A binder for this site on the Spo0A C-terminal domain-containing protein from Bacillota faces a mixed chemical problem. It must cover the aliphatic and aromatic side chains of a helical surface while satisfying the charges, hydroxyls and exposed backbone around them. The starting point was a helical minibinder of 63 residues.

Target sequence: MDRLSGMLLDMGITPDLKGFECIKIGVSMLVAKKTEYTSMTKDLYPDIAKITGTTSSGVERSIRYARKKAIAQDHGEIYETIGVSPYTTNLSNVQFLHCIAYRIIQKEREERS

Starting binder: MMAEQYRRVISSLLNFLLEEYGGSKEVRKYVKKVRKLIKNADVDELSKIGDRVFQFIDEFERQ

This is the structural model for those sequences.
Amino acid sequence: MDRLSGMLLDMGITPDLKGFECIKIGVSMLVAKKTEYTSMTKDLYPDIAKITGTTSSGVERSIRYARKKAIAQDHGEIYETIGVSPYTTNLSNVQFLHCIAYRIIQKEREERS
Amino acid sequence: MMAEQYRRVISSLLNFLLEEYGGSKEVRKYVKKVRKLIKNADVDELSKIGDRVFQFIDEFERQ
Repeated sequence: MDRLSGMLLDMGITPDLKGFECIKIGVSMLVAKKTEYTSMTKDLYPDIAKITGTTSSGVERSIRYARKKAIAQDHGEIYETIGVSPYTTNLSNVQFLHCIAYRIIQKEREERS
Repeated sequence: MMAEQYRRVISSLLNFLLEEYGGSKEVRKYVKKVRKLIKNADVDELSKIGDRVFQFIDEFERQ
């Protein structure tokens, strides 16, 4: 199992959620893309929607639902996984995806050093 | 390579911050400051800058 999938499972986001795939694709794009994204609605969500066969608004809702479910059932797993607490930081979709991407880069750095 | 990955993720976050809150002079000033900081920051500095951006967003939204 790859690290990103494991992180999502640790936060209670399971593969049966549409947002699981959407988050994996979005975070992977943020980490790997050679050019920076400039807009969620004009760039990132449309790219995810193309791959997943849905709409930009559908992507937004799927990620939001998965994020809210993780927060609702959290007992500390979110902080353990991404280093940010949903109780002290207002986690929007933007922040959520970027926190995960940021932590993946950190974990990959630690493993390579 | 790792520094450039951090730079890209932080820069993407700053773009989205401007999209959401770019009407705020405080936000525009902060984004300008961080863009300058990450330009020449090494990997250790970059790994800390992201956390500071998240803290800024939290403090800004609490106002």

All structures and outcomes were computed rather than measured, each effect coming from a comparison of predicted interfaces. Every round began from the current lead, the best design so far. Residues belong to the binder unless assigned to the target.

## Round 1: Helix 3

Ser47→Leu/Asp58→Tyr replaced a serine whose backbone hydrogen-bonded to target Tyr102 and an aspartate resting against target Thr89. Applied to the starting binder, the pair was predicted to be detrimental to binding. No reliable binding geometry emerged, so no new contacts could explain the loss.

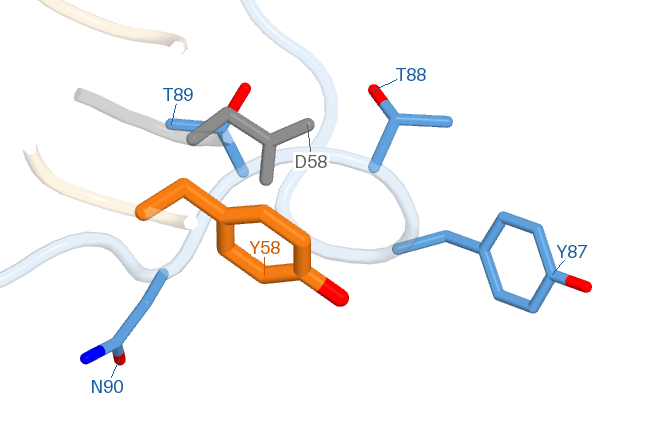
Asp58→Tyr near target Thr88, Thr89 and Asn90, with the old side chain gray, the new one orange and target residues blue. In every panel, a dashed line is a polar contact in that particular model; the text counts only contacts that most of the models share.

## Round 2: Positions 13 and 47

Leu13→Ala/Ser47→Tyr shortened a leucine lying against target His98 and enlarged the serine beside target Tyr102. The changes made the modelled binder bind worse, and its placement was uncertain. Both bulky residues at position 47 had accompanied losses, suggesting limited room, although neither was tested alone.

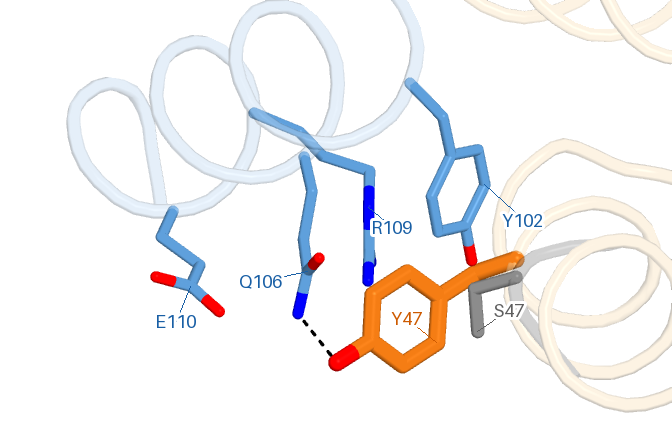
Ser47→Tyr among target Tyr102, Gln106 and Arg109.

## Round 3: Positions 6 and 8

Tyr6→Glu/Arg8→Asn removed a ring covering target Tyr102, Ile105 and Gln106, and an arginine hydrogen-bonded to the backbone of target Lys33. Predicted binding strength was lower than for the current lead. The complex was poorly defined; lost nonpolar cover and shorter reach were both plausible causes.

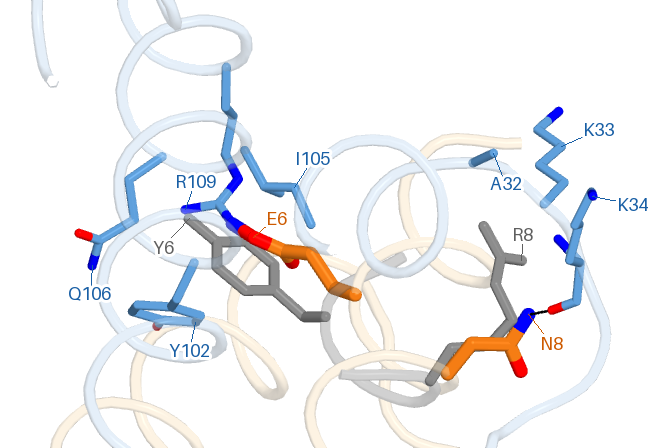
Tyr6→Glu/Arg8→Asn with target Lys33, Lys34, Tyr102 and Ile105.

## Round 4: Around target His98

Ser12→Val/Leu13→Val/Phe16→Tyr/Ile57→Val altered Ile57, against target Gln95, and the helix 1 neighbours of target His98. Phe16 also touched target Val94 and the target loop from Tyr37 to Met40. The set was predicted to harm binding. It gave no dependable structure, although valine could not have kept the Ser12 side-chain hydrogen bond to that histidine.

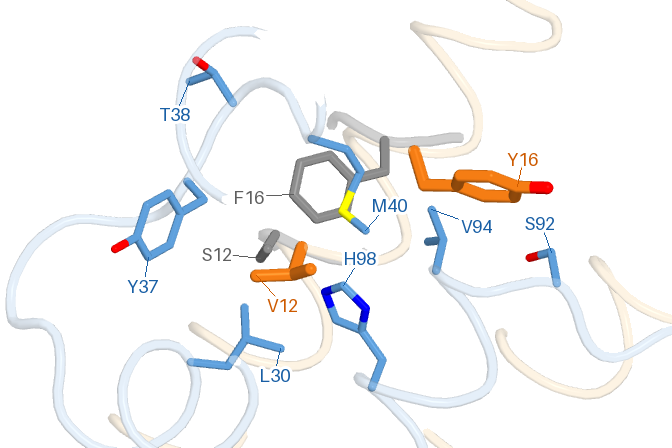
Ser12→Val/Phe16→Tyr laid onto the earlier pose, near target Tyr37, Val94 and His98.

## Round 5: Positions 1 and 11

Met1→Asp/Ser11→Gly changed a terminal residue with no lasting target contact and a serine hydrogen-bonded to target Glu36. The pair made the design bind better in the prediction and was carried forward. Gly11 only grazed target Glu36, and Ser12 lost its hydrogen bond to target His98, so the contacts did not explain the gain.

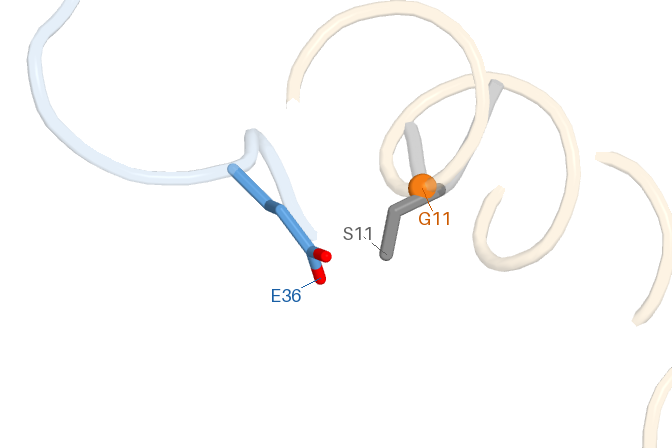
Ser11→Gly beside target Glu36.

## Round 6: Helices 1 and 3

Arg7→Tyr/Leu13→Lys/Phe16→Ala/Leu46→Gln changed the nonpolar cover of target His98 at positions 13 and 16. Arg7 had brushed target Glu36, and the Leu46 backbone had hydrogen-bonded to target Tyr102. Computed binding strength fell far below the current lead's, with no credible pose. Losing a ring while adding a nearby charge probably disrupted hydrophobic packing.

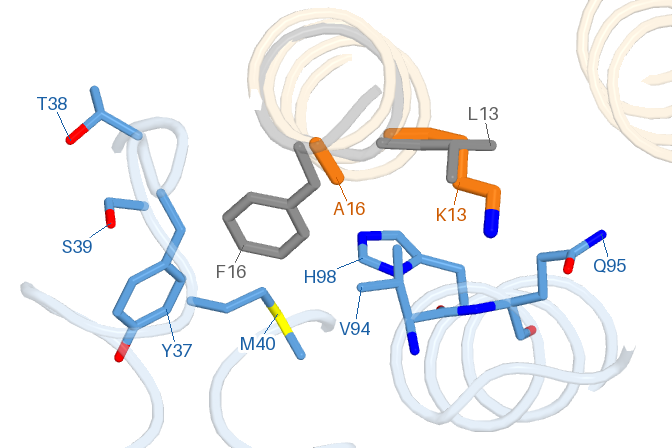
Leu13→Lys/Phe16→Ala superimposed on the earlier pose, with target Met40, Val94 and His98.

## Round 7: Alanines and a tyrosine

In Ser12→Ala/Leu13→Ala/Phe16→Tyr/Glu61→Ala, positions 13 and 16 changed along with a serine now bonded to the backbone of target Tyr37 and a glutamate touching target Asn90. The combination was predicted to be strongly detrimental, and docking was uncertain. As in round 4, the tyrosine hydroxyl may have lacked a partner, but its effect was not isolated.

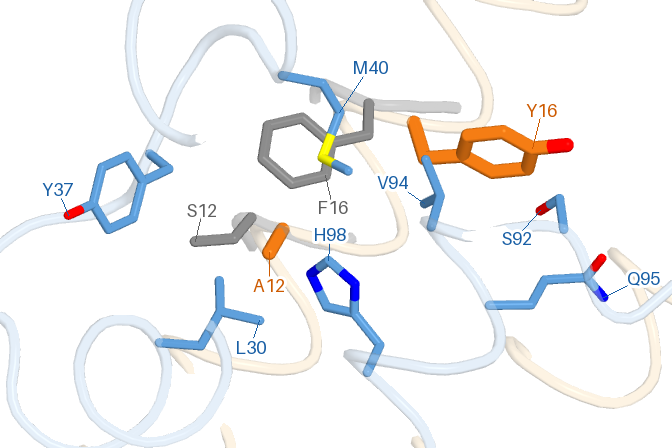
Ser12→Ala/Phe16→Tyr laid onto the earlier pose, near target Tyr37, Met40 and His98.

## Round 8: Positions 5 and 54

Gln5→Val/Phe54→Tyr replaced a glutamine that touched target Ile105 and bonded to the target Val31 backbone, and a ring seated against target His98, Cys99 and Tyr102. The changes made predicted binding much worse. No trustworthy complex resulted, but burying a new hydroxyl may have carried a desolvation cost.

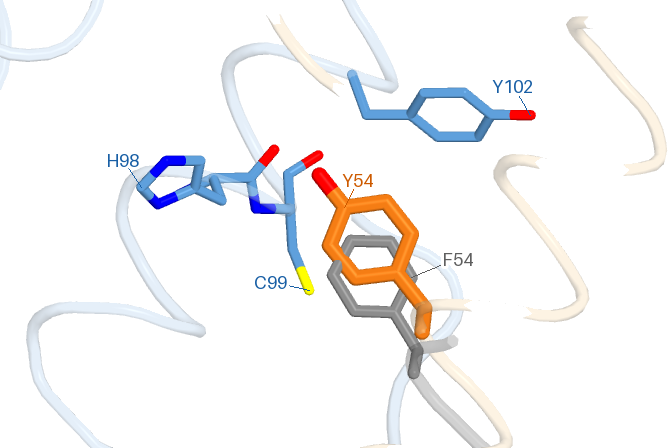
Phe54→Tyr with target His98, Cys99 and Tyr102.

## Round 9: Positions 15 and 62

Asn15→Tyr/Arg62→Met altered residues hydrogen-bonded to target loops: Asn15 to target Glu36 and the Tyr37 backbone, and Arg62 to the target Thr88 backbone. Expected affinity was far lower than for the current lead. The binder found no settled position, perhaps because neither replacement could reproduce those bonds.

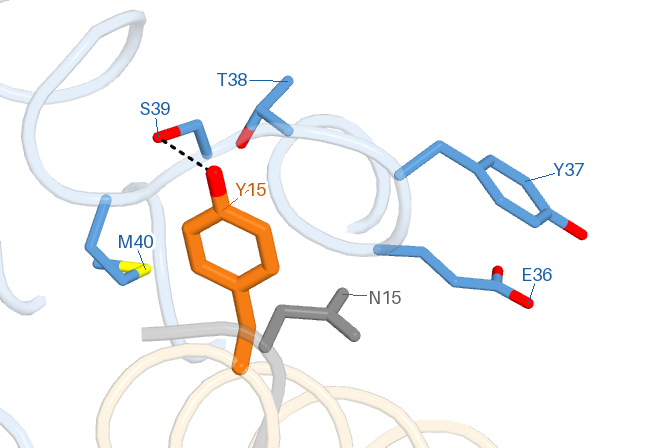
Asn15→Tyr beside target Glu36, Tyr37 and Thr38.

## Round 10: Positions 15 and 44

Asn15→Asp/Asp44→Met changed the same loop-binding asparagine and an aspartate salt-bridged to target Arg109. The pair was predicted to be very damaging to binding. The geometry was unresolved, but methionine cannot form a salt bridge, and Asp15 would exchange a hydrogen-bond donor for a negative charge near target Glu36.

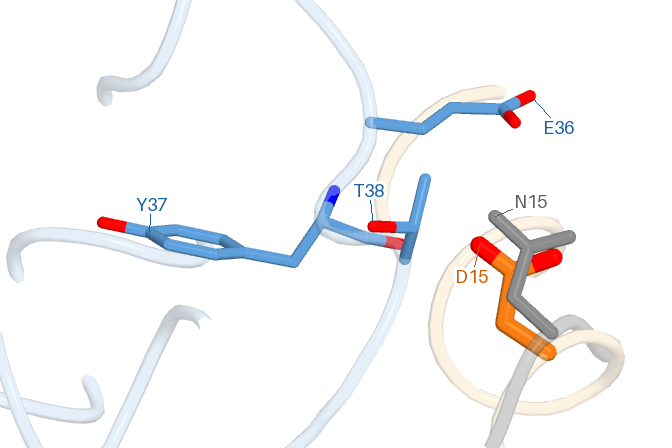
Asn15→Asp overlaid on the earlier pose, with target Glu36, Tyr37 and Thr38.

## Round 11: Positions 8 and 16

Arg8→Ser/Phe16→Ile shortened an arginine lying along target Lys33 to Thr35 and removed the ring between target Met40 and His98. This made the modelled design bind worse. Its orientation was doubtful, possibly because the smaller side chains reached the target loop poorly.

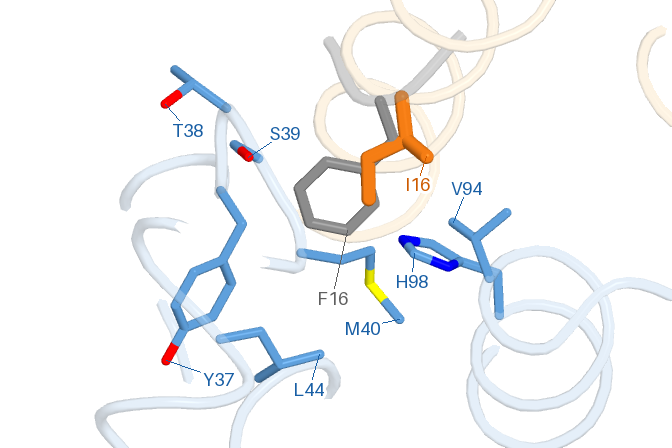
Phe16→Ile among target Tyr37, Met40, Val94 and His98.

## Round 12: Along the interface

Tyr6→Lys/Leu13→Gly/Glu19→Asp/Glu61→Tyr altered contacts with target Tyr102, His98, Ser39 and Asn90, respectively. Predicted binding strength was far below the current lead's, and no reliable contacts could be read. Lysine, like glutamate earlier, may have substituted poorly for the Tyr6 ring, while glycine may have loosened the helix.

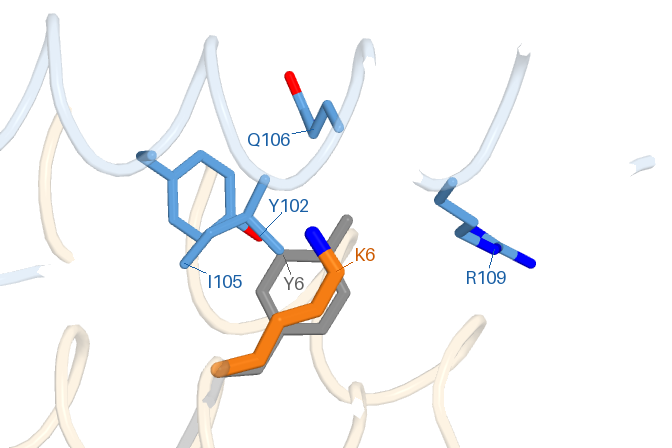
Tyr6→Lys laid onto the earlier pose, near target Tyr102, Ile105 and Arg109.

## Round 13: The loop-facing side

Arg8→Phe/Asn15→Gln/Phe16→Ile/Glu19→Ile changed residues that lined the target loop from Lys33 to Met40. The set was predicted to be detrimental to binding. Phe8 lay against target Lys33, Thr35 and Glu36, but Gln15 scarcely reached target Tyr37, Ile16 kept only target Val94, and Ile19 had no persistent partner. New hydrogen bonds from Ser12 to target His98 and from Glu20 to target Ser92 apparently did not repay those lost along the loop.

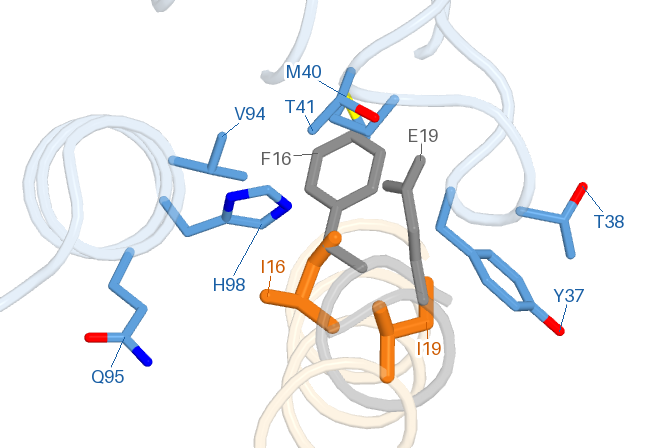
Phe16→Ile/Glu19→Ile with target Tyr37, Met40 and Val94.

## Round 14: Charges and a ring

Asp1→Met/Phe16→Ser/Glu19→Lys/Asp44→Glu changed the free terminus, the ring beside target Val94, the glutamate bonded to target Ser39 and Met40, and the partner of target Arg109. Together they made computed binding much worse, leaving no convincing pose. Serine offers little nonpolar surface and lysine's charged amine cannot accept hydrogen bonds; either could have contributed.

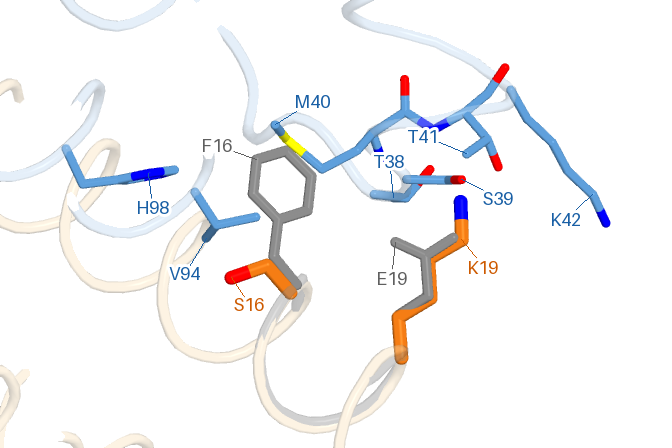
Phe16→Ser/Glu19→Lys superimposed on the earlier pose, with target Ser39, Met40 and Val94.

## Round 15: Two valines

Val9→Lys/Val43→Leu replaced valines resting on target Ile105 and Arg109, respectively. Modelled affinity was much lower than for the current lead. The arrangement was uncertain, but Lys9 would probably have pushed a charge into a nonpolar patch.

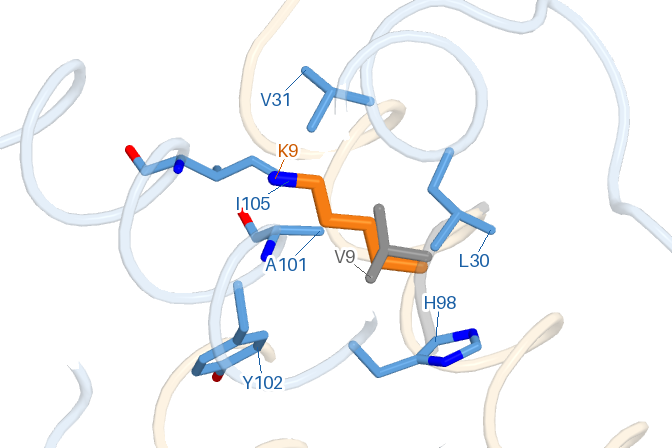
Val9→Lys overlaid on the earlier pose, among target Leu30, Val31, Ala101 and Ile105.

## Round 16: Positions 16 and 61

Phe16→Trp/Glu61→Gln enlarged the ring between the target loop and target Val94 and neutralized the glutamate beside target Asn90. The pair was predicted to be beneficial for binding and was kept. Trp16 lay against target Val94 and Gln95, while Gln61 hydrogen-bonded to target Gln95. Ser12 switched back to target His98, and Glu19 lost some loop contacts. Closer engagement of the target helix may have outweighed a reduced hold on the loop, though neither replacement could be credited alone.

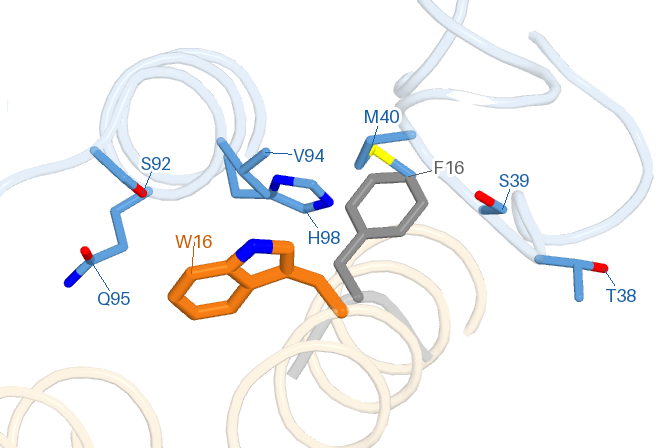
Phe16→Trp with target Met40, Val94, Gln95 and His98.

## Round 17: Positions 2 and 13

Met2→Leu/Leu13→Ala replaced a methionine touching target Ile105, Glu108, Arg109 and Arg112, and the leucine against target His98. The changes improved predicted binding, and the variant became the current lead. Leu2 kept most of methionine's contacts, Ala13 still touched target His98, and Tyr6 gained a hydrogen bond to target Gln106. Helix 1 may have settled more favorably; position 13 evidently did not need leucine in this background.

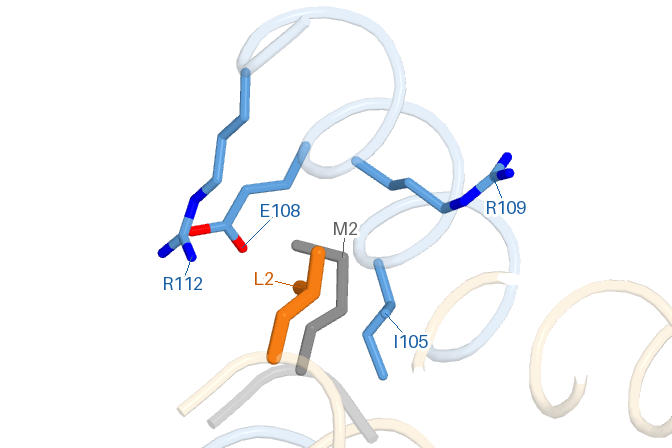
Met2→Leu near target Ile105, Glu108, Arg109 and Arg112.

## Round 18: Positions 5 and 57

Gln5→Glu/Ile57→Gln changed a glutamine now resting on target Val31 and Ile105 and an isoleucine just brushing target Gln95. Computed binding strength was far lower than for the current lead. Glu5 still touched target Ile105 but sat near the like charge of target Glu108, while Gln57 remained marginal and Ser47 lost contact with target Arg109. Either repulsion or the loss of a nonpolar residue in helix 3 could have been responsible.

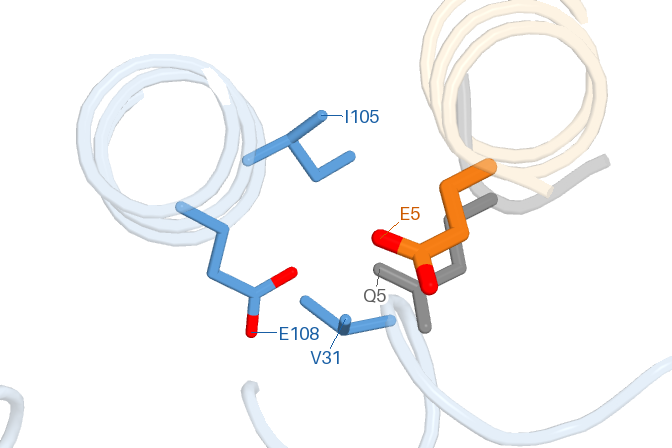
Gln5→Glu with target Val31, Ile105 and Glu108.

## Round 19: Position 5 and helix 2

Gln5→Glu/Val27→Met/Tyr30→Phe/Asn40→Thr combined the same replacement beside target Val31 and Ile105 with changes to helix 2 residues that had no regular target contact. The set was predicted to benefit binding and was retained. Glu5 touched target Val31 and Ile105, still close to target Glu108, and the Ala13 backbone gained a hydrogen bond to target His98.

Glu5 was therefore tolerable here. This cast suspicion on Ile57→Gln in round 18, unless the helix 2 changes compensated for the charge, perhaps through the binder's internal packing.

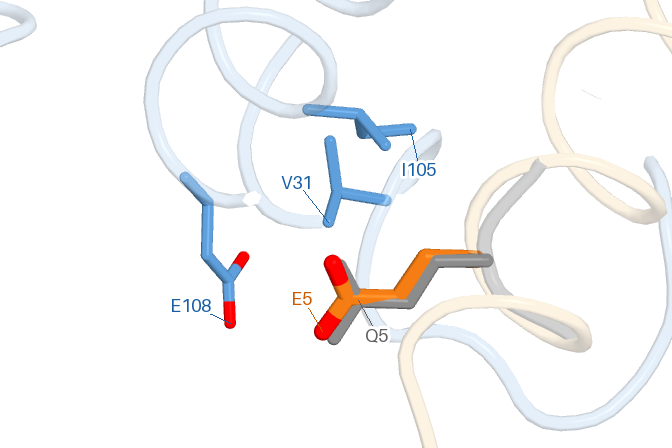
Gln5→Glu beside target Val31, Ile105 and Glu108.

## What the target favored

The round 19 design was the best overall, with a confidently modelled interface and far better predicted binding than the start. It carried Met1→Asp/Met2→Leu/Gln5→Glu/Ser11→Gly/Leu13→Ala/Phe16→Trp/Val27→Met/Tyr30→Phe/Asn40→Thr/Glu61→Gln.

Final binder: DLAEEYRRVIGSALNWLLEEYGGSKEMRKFVKKVRKLIKTADVDELSKIGDRVFQFIDEFQRQ

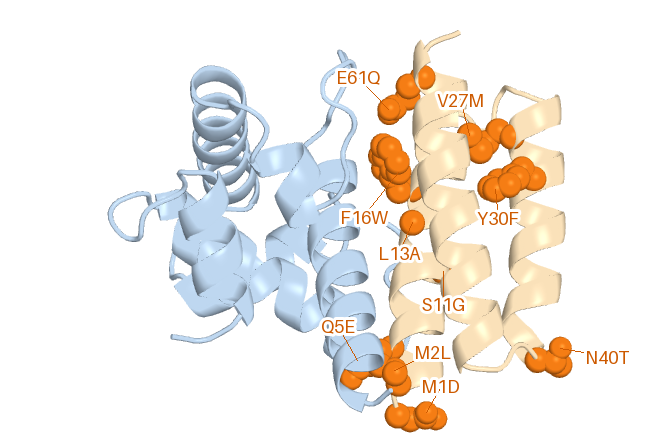
The whole final complex, with the target pale blue, the binder pale orange and side chains that differ from the start as orange spheres.

The predictions favored a nonpolar centre built from helices 1 and 3. Aliphatic Leu2 and Val9 covered target Ile105, while aromatic Tyr6 and Phe54 met target Tyr102. Small Ser12 and Ala13 suited target His98, and a large ring, Trp16, lay against target Val94 and Gln95.

Around that centre, they favored matched polar groups. Arg8 and Asn15 bonded to the target backbone, Glu19 to target Ser39, and Gln61 to target Gln95. Asp44 paired with target Arg109, while Ser47 and Asp51 bonded to target Tyr102 and Gln106.

The predictions disfavored designs with charge at positions 6 or 9, bulk at 47, tyrosine at 16 or 54, a nonaromatic residue at 16, glutamine at 57, or replacements of Arg8, Asn15, Glu19 or Asp44. Because every round changed several residues, each of these preferences remained an inference from combinations.